User: The target is a HEAT repeat domain-containing protein from Desulfobacterales, and the binder is a 64-residue minibinder.
Target sequence: MSGLRKLKNEVYTLLARDDGKSFPDEILGYNLKRVVNPLISYIQSCDEHIRARAVVSLGQVVATLADRDMESARVVMRRLMWSLNDESGGIGWGAPESMGEIMAVHGGLAREFHRILISYVDSEGNYLEYEPLRQGAVKGLKRLFAAQPLIMAPYTHLLGTF
Starting binder sequence: MSRALREVMRKIVASYRTGQPDPELVAALRREGFSDEEIAEIIEKKGAHFSGYTDEELERYFAR

In silico complex, binder last:
Amino acid sequence: MSGLRKLKNEVYTLLARDDGKSFPDEILGYNLKRVVNPLISYIQSCDEHIRARAVVSLGQVVATLADRDMESARVVMRRLMWSLNDESGGIGWGAPESMGEIMAVHGGLAREFHRILISYVDSEGNYLEYEPLRQGAVKGLKRLFAAQPLIMAPYTHLLGTF
Amino acid sequence: MSRALREVMRKIVASYRTGQPDPELVAALRREGFSDEEIAEIIEKKGAHFSGYTDEELERYFAR
Repeated sequence: MSGLRKLKNEVYTLLARDDGKSFPDEILGYNLKRVVNPLISYIQSCDEHIRARAVVSLGQVVATLADRDMESARVVMRRLMWSLNDESGGIGWGAPESMGEIMAVHGGLAREFHRILISYVDSEGNYLEYEPLRQGAVKGLKRLFAAQPLIMAPYTHLLGTF
Repeated sequence: MSRALREVMRKIVASYRTGQPDPELVAALRREGFSDEEIAEIIEKKGAHFSGYTDEELERYFAR
């Protein structure tokens, strides 16, 4: 079994546990740059338990990367944004919600990227036409407003529009 | 919606209504990187937007 497939299987096993936690702490013991790839795969999962825990795990991993090497975290944010681009060939499942979770746990990333997430629900911005994907952006925004109220203060009038 | 968001918004509305910016709110916004001009604009625009809400209406809005 290749090292990449072994890592993906190990991450799945951690995400699949029914341990009553929002994410498995053991994820943070891995090489953080390498564990991003399987997590991006699992934010797209049809299994809600796997998907929800992958979103929270990705938030923790990227926030930790940002504390150590901000550019590595920016790369992940740009990958999530790219997955929403029509040219990527994918729908981008879990990407807007994950951006919201990442920014909720890391204020520096929130300062840089919050306007992008807002733009996904703005008819004059980068509005996500596919409603289930746009509802992921709404969920991410609600998470972000709750966690970063100072950064998001200029936009609180939008909460009534979702 | 979080208690933190409700507290920030109460301070913004109160700052607007009294004309006296809350010093803890201003210090917190400065730490987040907002200029004094941006802080004044936040208080003015968000304060004005929510100034017509009763306390009960504000509670419901930010409990969503």
How does the starting design sit?

Model: It lies against a mostly helical stretch of the target, from F145 to G160, and also reaches R111. In binder helix 1, L5, V8 and M9 cover F145, P149, L150 and T156. In helix 2, A28 and L29 rest on L150, while E32 forms a salt bridge with R111. Helix 3 brings I42, K46, H49 and F50 to P154, T156 and H157, and helix 4 adds Y61 and F62 near T156 and L159. Both the structures and the effects on binding are computed, using a model's own judgment of the interface; nothing here is measured.

User: Take that design as the incumbent. What do A4R and K46Q do together?

Model: A4, in helix 1, only grazes target P149. K46, in helix 3, hydrogen-bonds to the backbone of P154 and lies against P154 and H157. The mutant is a predicted gain and becomes the incumbent. R4 now reaches the backbone of A147 and covers P149, while Q46 bonds to the backbone of both P154 and H157 and to the H157 side chain. The added polar contacts may explain the gain, but the two substitutions aren't separated.

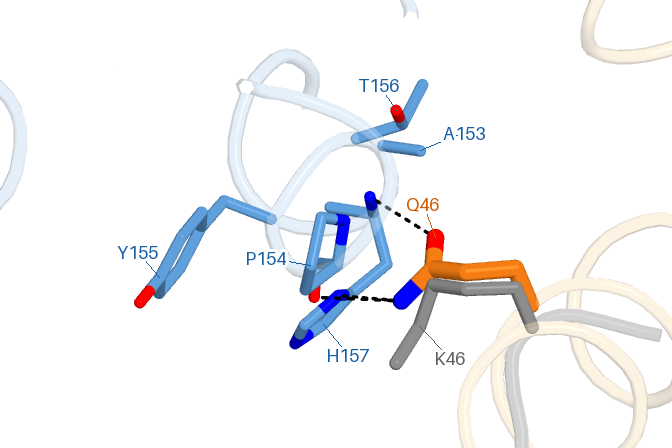
K46Q near target residues P154, T156 and H157, with the old side chain gray, the new one orange and the target's residues blue. Each close-up shows one of several predicted models, with close polar atoms joined by dashes; a bond that most other predictions lack is treated as absent in the text.

User: Next, L5I with I42R?

Model: L5 sits in helix 1 against F145 and P149; I42, in helix 3, rests on P154. Together the changes are predicted to be badly damaging, and the incumbent stays. The model no longer settles on a way for the binder to dock, so there are no new contacts to read. A charged arginine in place of a greasy residue beside P154 is a plausible culprit, though L5I could share the blame.

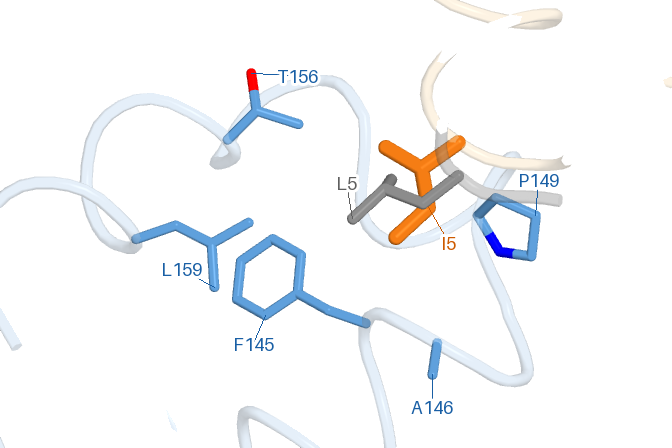
L5I near target residues F145, P149 and L159.

User: What if position 42 stays hydrophobic but grows, as I42F, alongside Q46Y?

Model: I42 still rests on P154, and Q46 holds its hydrogen bonds to P154 and H157. The result is a large predicted loss, so neither substitution is kept. Again the docking is lost. Both new side chains are bulky aromatics on the same helix, and crowding is a reasonable guess, but the pair can't be untangled.

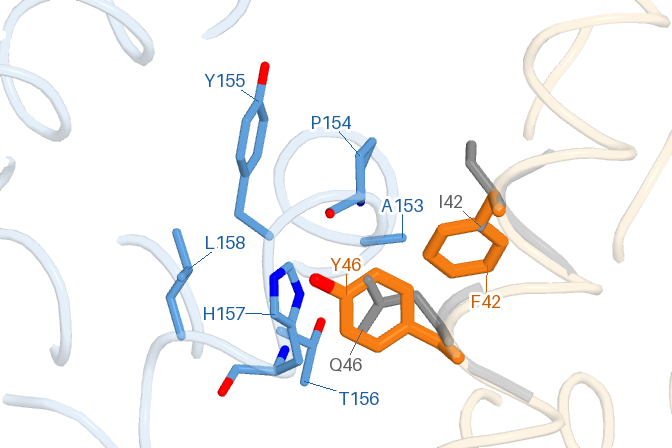
Q46Y and I42F near target residues P154, T156 and H157, with the mutant laid onto the earlier design's pose.

User: Then a smaller residue there: I42V, with A28D and L29F in helix 2?

Model: Before the change, A28 and L29 both touch L150, and I42 touches P154. This triple mutant is predicted to be advantageous, and all three substitutions carry forward. F29 now reaches A153 as well as L150, V42 touches A153 and P154, and D28 keeps its contact with L150. The larger aromatic surface of F29 may help, but credit belongs to the set.

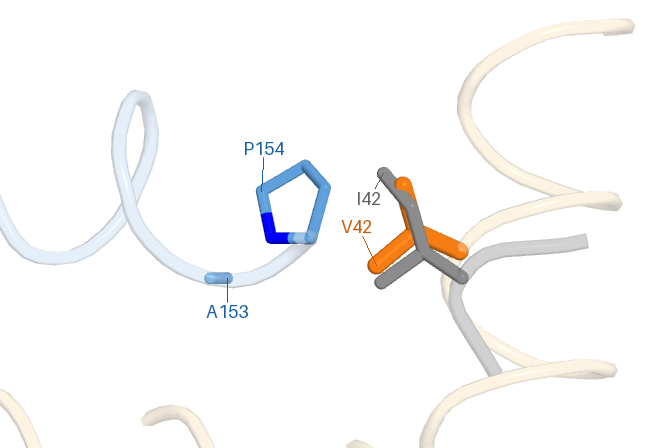
I42V near target residues A153 and P154.

User: On this new incumbent, how do H49Y and G52N fare?

Model: H49, in helix 3, lies against H157; G52, in a loop, has no steady contact with the target. The pair is predicted to be tolerated, with no real change, so the incumbent is retained. Y49 still covers H157 and N52 still touches nothing. One aromatic ring replacing another fits that neutral result.

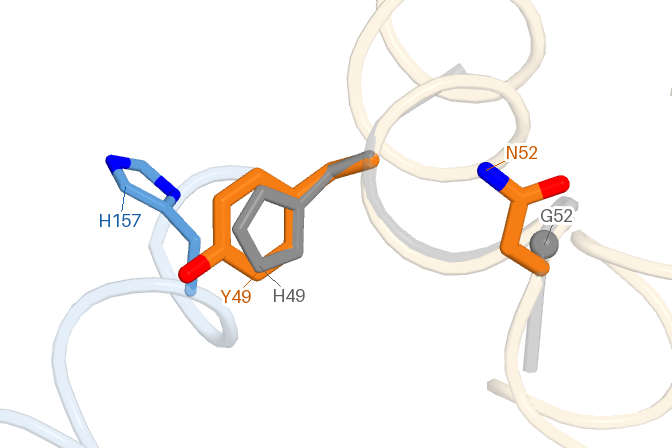
H49Y and G52N near target residue H157.

User: And M9A with F62D?

Model: M9, in helix 1, touches A153 and T156, while F62, in helix 4, just brushes T156. A large predicted loss follows, and the incumbent stands. The binder shifts: A9 now meets P149, D62 meets nothing, and R4 loses P149. Losing hydrophobic surface at both sites, with a charge added at 62, is a likely cause; the shares are unknown.

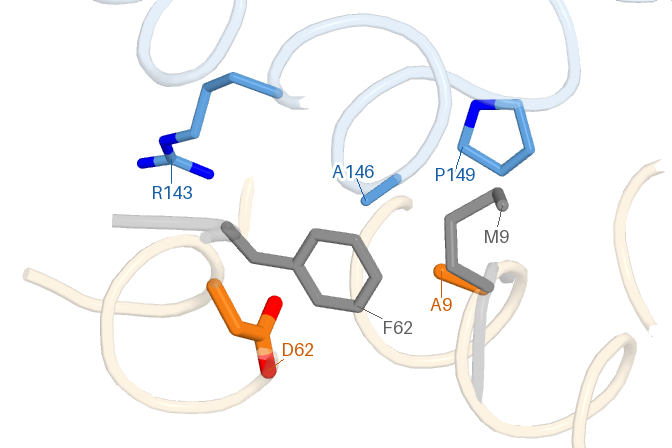
M9A and F62D near target residues R143, A146 and P149, with the old binder laid onto the new pose.

User: What about V8L, E32K and Q46L at once?

Model: V8 rests on P149 and L150, E32 on L150 and I151, and Q46 keeps its hydrogen bonds to P154 and H157. The triple mutant is predicted to be severely damaging and is dropped. No dependable docking remains. K32 would put a positive charge near R111, and L46 can't hydrogen-bond through its side chain; either could contribute.

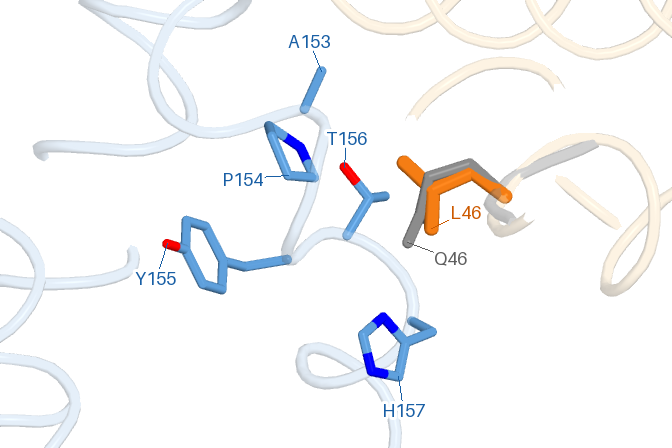
Q46L near target residues P154, T156 and H157, with the mutant laid onto the earlier design's pose.

User: Try position 32 by itself: E32F?

Model: E32 sits in helix 2 over L150 and I151, with R111 nearby. On its own, this substitution brings a large predicted loss, and the incumbent is unchanged. F32 still covers L150 and I151, and its backbone bonds to R111. So the greasy contact survives; what disappears is the negative charge, which probably matters beside a positive arginine.

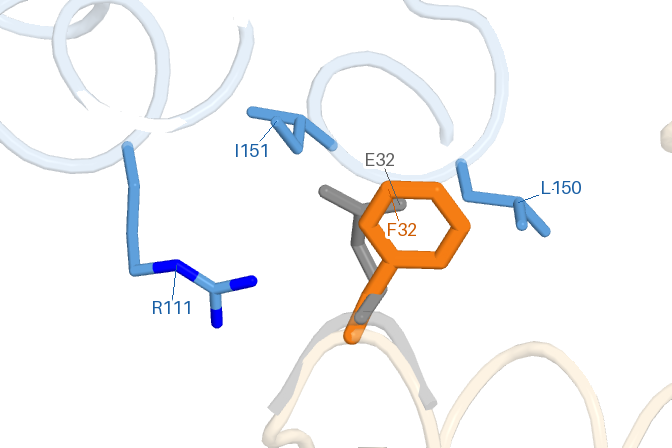
E32F near target residues R111, L150 and I151.

User: Then keep the charge but shorten the side chain: E32D, with M9I and D28S?

Model: M9 covers A153 and T156, D28 touches L150, and E32 touches L150 and I151. The model sees almost no difference: the mutant is tolerated but doesn't displace the incumbent. I9 keeps T156, S28 keeps L150, and D32 keeps L150 but gives up I151. Retaining an acid at 32 may be why this trio escapes the loss seen with phenylalanine.

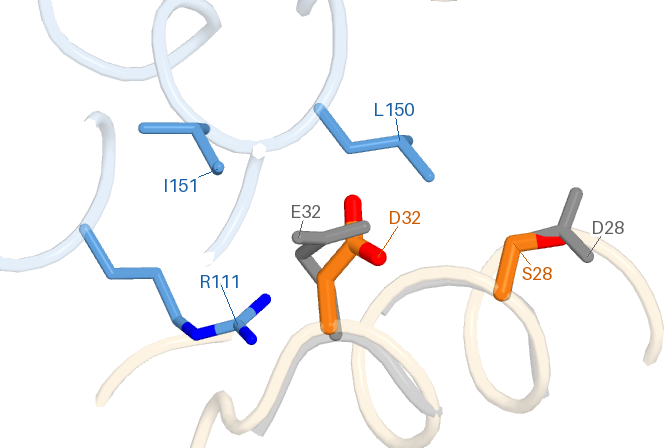
E32D and D28S near target residues R111, L150 and I151.

User: Does helix 1 need R4 and M9? Consider R4L with M9S.

Model: R4 hydrogen-bonds to the backbone of A147 and covers P149, and M9 meets A153 and T156. The double mutant is predicted to be about level with the incumbent, which stays in place. L4 keeps P149 but loses the hydrogen bond, and S9 only skims T156. Neither lost contact seems essential, though opposing effects could be hidden in the pair.

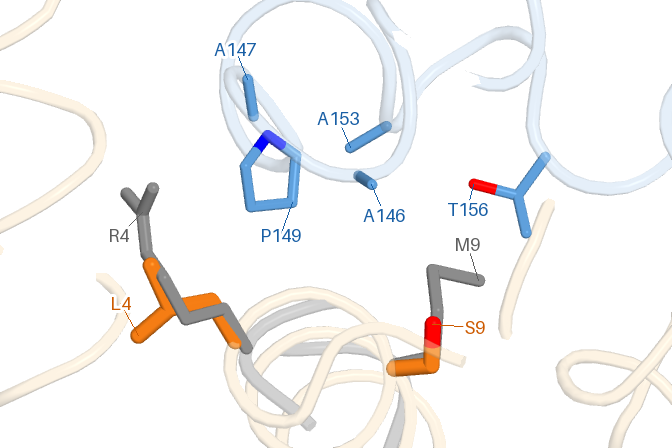
R4L and M9S near target residues A147, P149, A153 and T156.

User: And the aromatics, with F29L and F50A?

Model: F29 lies on L150 and A153; F50, in helix 3, lies on T156 and H157. Trimming both is tolerated in the prediction, with no gain to carry forward. L29 keeps L150, and A50 touches nothing, but L5 picks up L159 and Q46 adds hydrogen bonds to T156. Those new contacts may compensate.

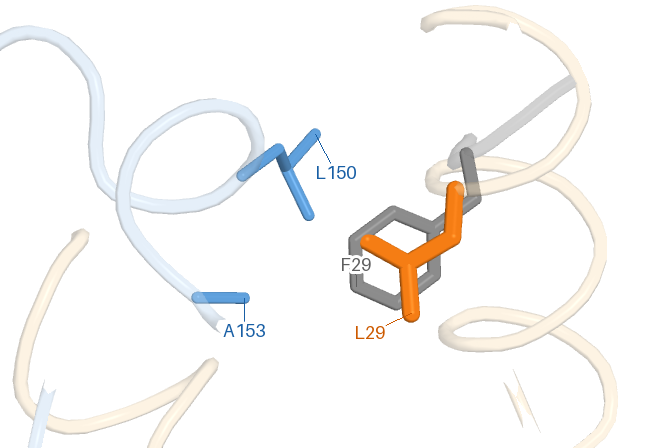
F29L near target residues L150 and A153.

User: What happens with L5K, F34Y and H49G?

Model: L5 is set against F145 and P149, F34 in its loop against L150, I151 and P154, and H49 against H157. This is a heavy predicted loss, so the incumbent holds. The model can't place the mutant reliably. A charged lysine facing F145 and P149 is the most suspect change, but the other two aren't cleared.

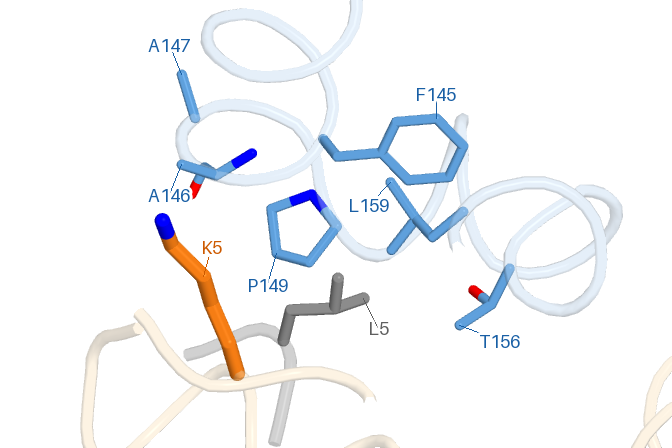
L5K near target residues F145, P149 and L159, with the mutant laid onto the earlier design's pose.

User: Q46Y again, this time with S2G?

Model: S2, in the N-terminal loop, hydrogen-bonds to the backbone of A146, and Q46 does the same with P154 and H157. The pair is predicted to be strongly damaging and is set aside. Docking fails once more. G2 has no side chain to make the A146 bond, and Y46 is bulkier than glutamine; which matters more is unresolved.

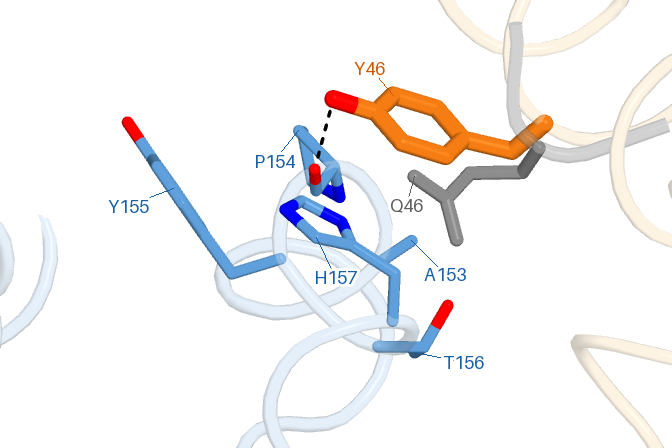
Q46Y near target residues P154, T156 and H157.

User: How about F29L, E32G and E38D?

Model: F29 touches L150 and A153, E32 touches L150 and I151, and E38 is clear of the target. The outcome is a large predicted loss, leaving the incumbent as it was. L29 keeps L150, while G32 only skims R111. Since F29L was tolerated in another pair, suspicion falls on E32G, which removes both charge and side-chain surface.

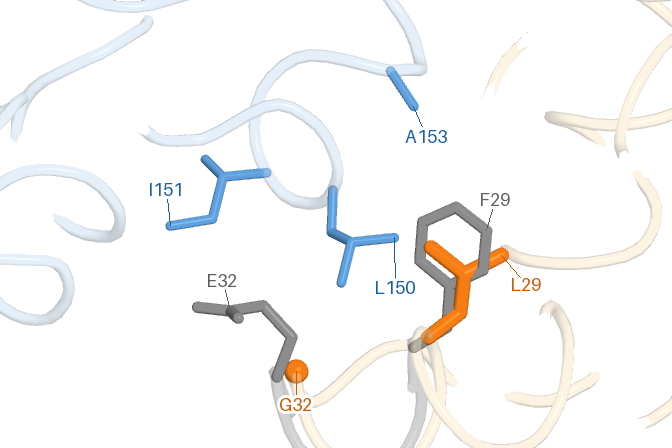
E32G and F29L near target residues L150, I151 and A153.

User: Now a single change away from the contacts: R6Y?

Model: R6, in helix 1, has no steady contact with the target. Even so, the substitution is a predicted gain, and Y6 joins the incumbent. Y6 touches nothing on the target either. Elsewhere, M1 reaches K142, F62 reaches L159 and Q46 bonds to T156, while Y61 gives up hydrogen bonds to T156 and H157. The contacts don't clearly explain the benefit.

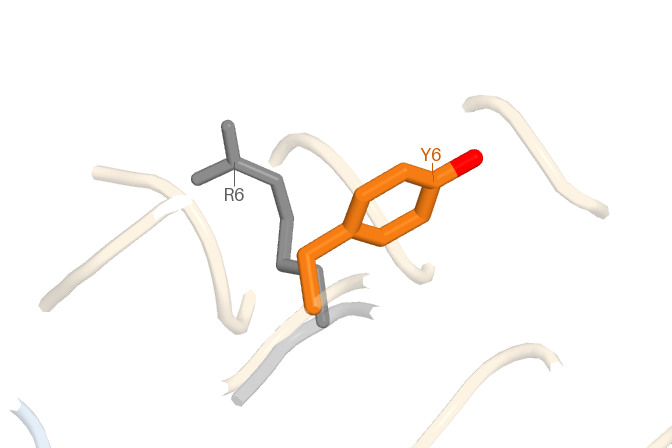
R6Y, with no target residue close enough to be drawn.

User: On that incumbent, what do R4E, Q46E and Y53S do?

Model: R4 bonds to the backbone of A147, Q46 bonds to P154, T156 and H157, and Y53 is free of the target. The triple mutant is predicted to be tolerated, with no advantage, so it isn't adopted. E4 loses the A147 bond, but E46 still bonds to T156 and H157. Position 46 staying polar fits the neutral outcome.

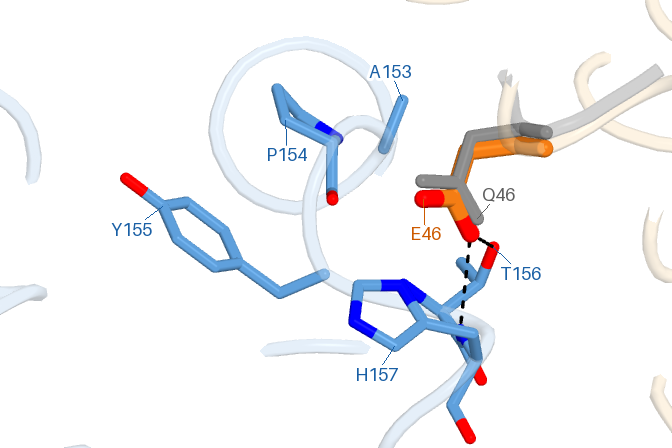
Q46E near target residues P154, T156 and H157.

User: Can E32 lose only its charge? Take E32Q with V26R and G52N.

Model: E32 now makes a salt bridge with R111, bonds to it through its backbone, and covers L150 and I151. V26 and G52 touch nothing. The mutant is a plain predicted loss, and the incumbent remains. Q32 keeps everything except the salt bridge, so the missing charge is a likely reason, although V26R is untested alone.

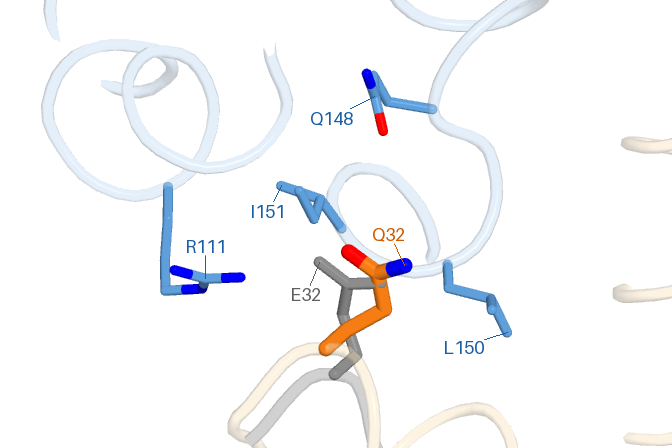
E32Q near target residues R111, L150 and I151.

User: And E32L with I12V?

Model: I12, in helix 1, just brushes A153, while E32 has the contacts described above. This too is predicted to be damaging, though less drastically than E32F, and it isn't carried forward. L32 keeps the backbone bond to R111 and the contact with L150, but loses I151 and the salt bridge. An uncharged side chain beside R111 again fits the loss.

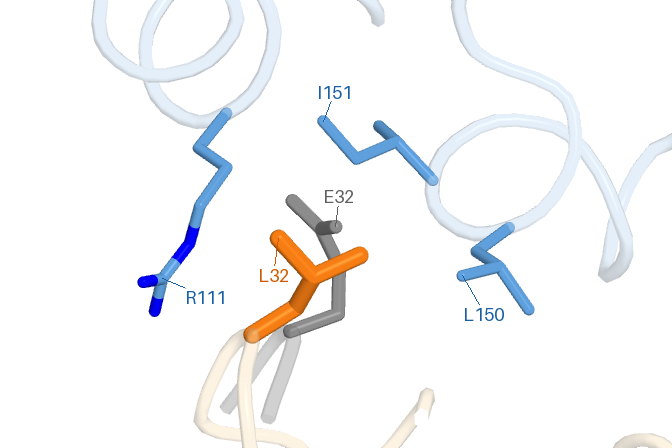
E32L near target residues R111, L150 and I151.

User: Which design ends up best, and what does this target want from a binder?

Model: The incumbent carrying A4R, R6Y, A28D, L29F, I42V and K46Q is the overall best, with a large predicted gain over the start.
Final binder sequence: MSRRLYEVMRKIVASYRTGQPDPELVADFRREGFSDEEIAEVIEKQGAHFSGYTDEELERYFAR

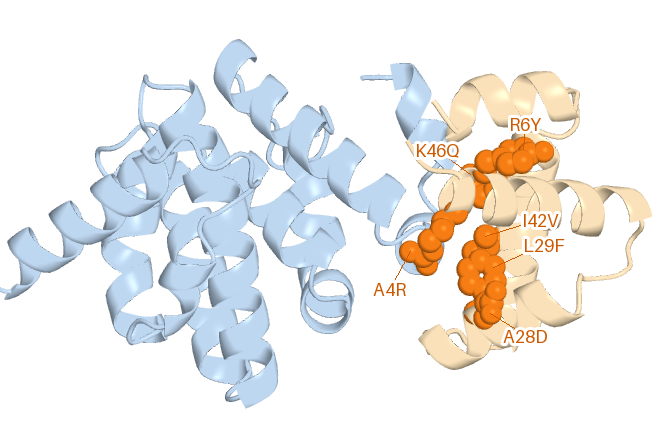
The whole final complex, with the target pale blue, the binder pale orange and the side chains that differ from the start as orange spheres.

The predictions favor an acid at position 32, facing R111. Glutamate serves best, aspartate is tolerated in a trio, and every neutral or positive replacement tried comes with a loss. At 46 they favor a polar side chain that can bond around P154 and H157: glutamine or glutamate, not tyrosine or leucine, though those failures came in combinations. Position 42, beside P154, suits a modest hydrophobic such as valine; arginine and phenylalanine both appear in failed pairs.

Leucine at 5, against F145 and P149, looks worth keeping, since both mutants that change it fail. Positions 4, 9, 29 and 49 look more forgiving, as does F50, whose loss is tolerated alongside F29L. Finally, R6Y shows that a residue off the interface can still matter to the prediction. Whether any of these designs truly binds remains unknown.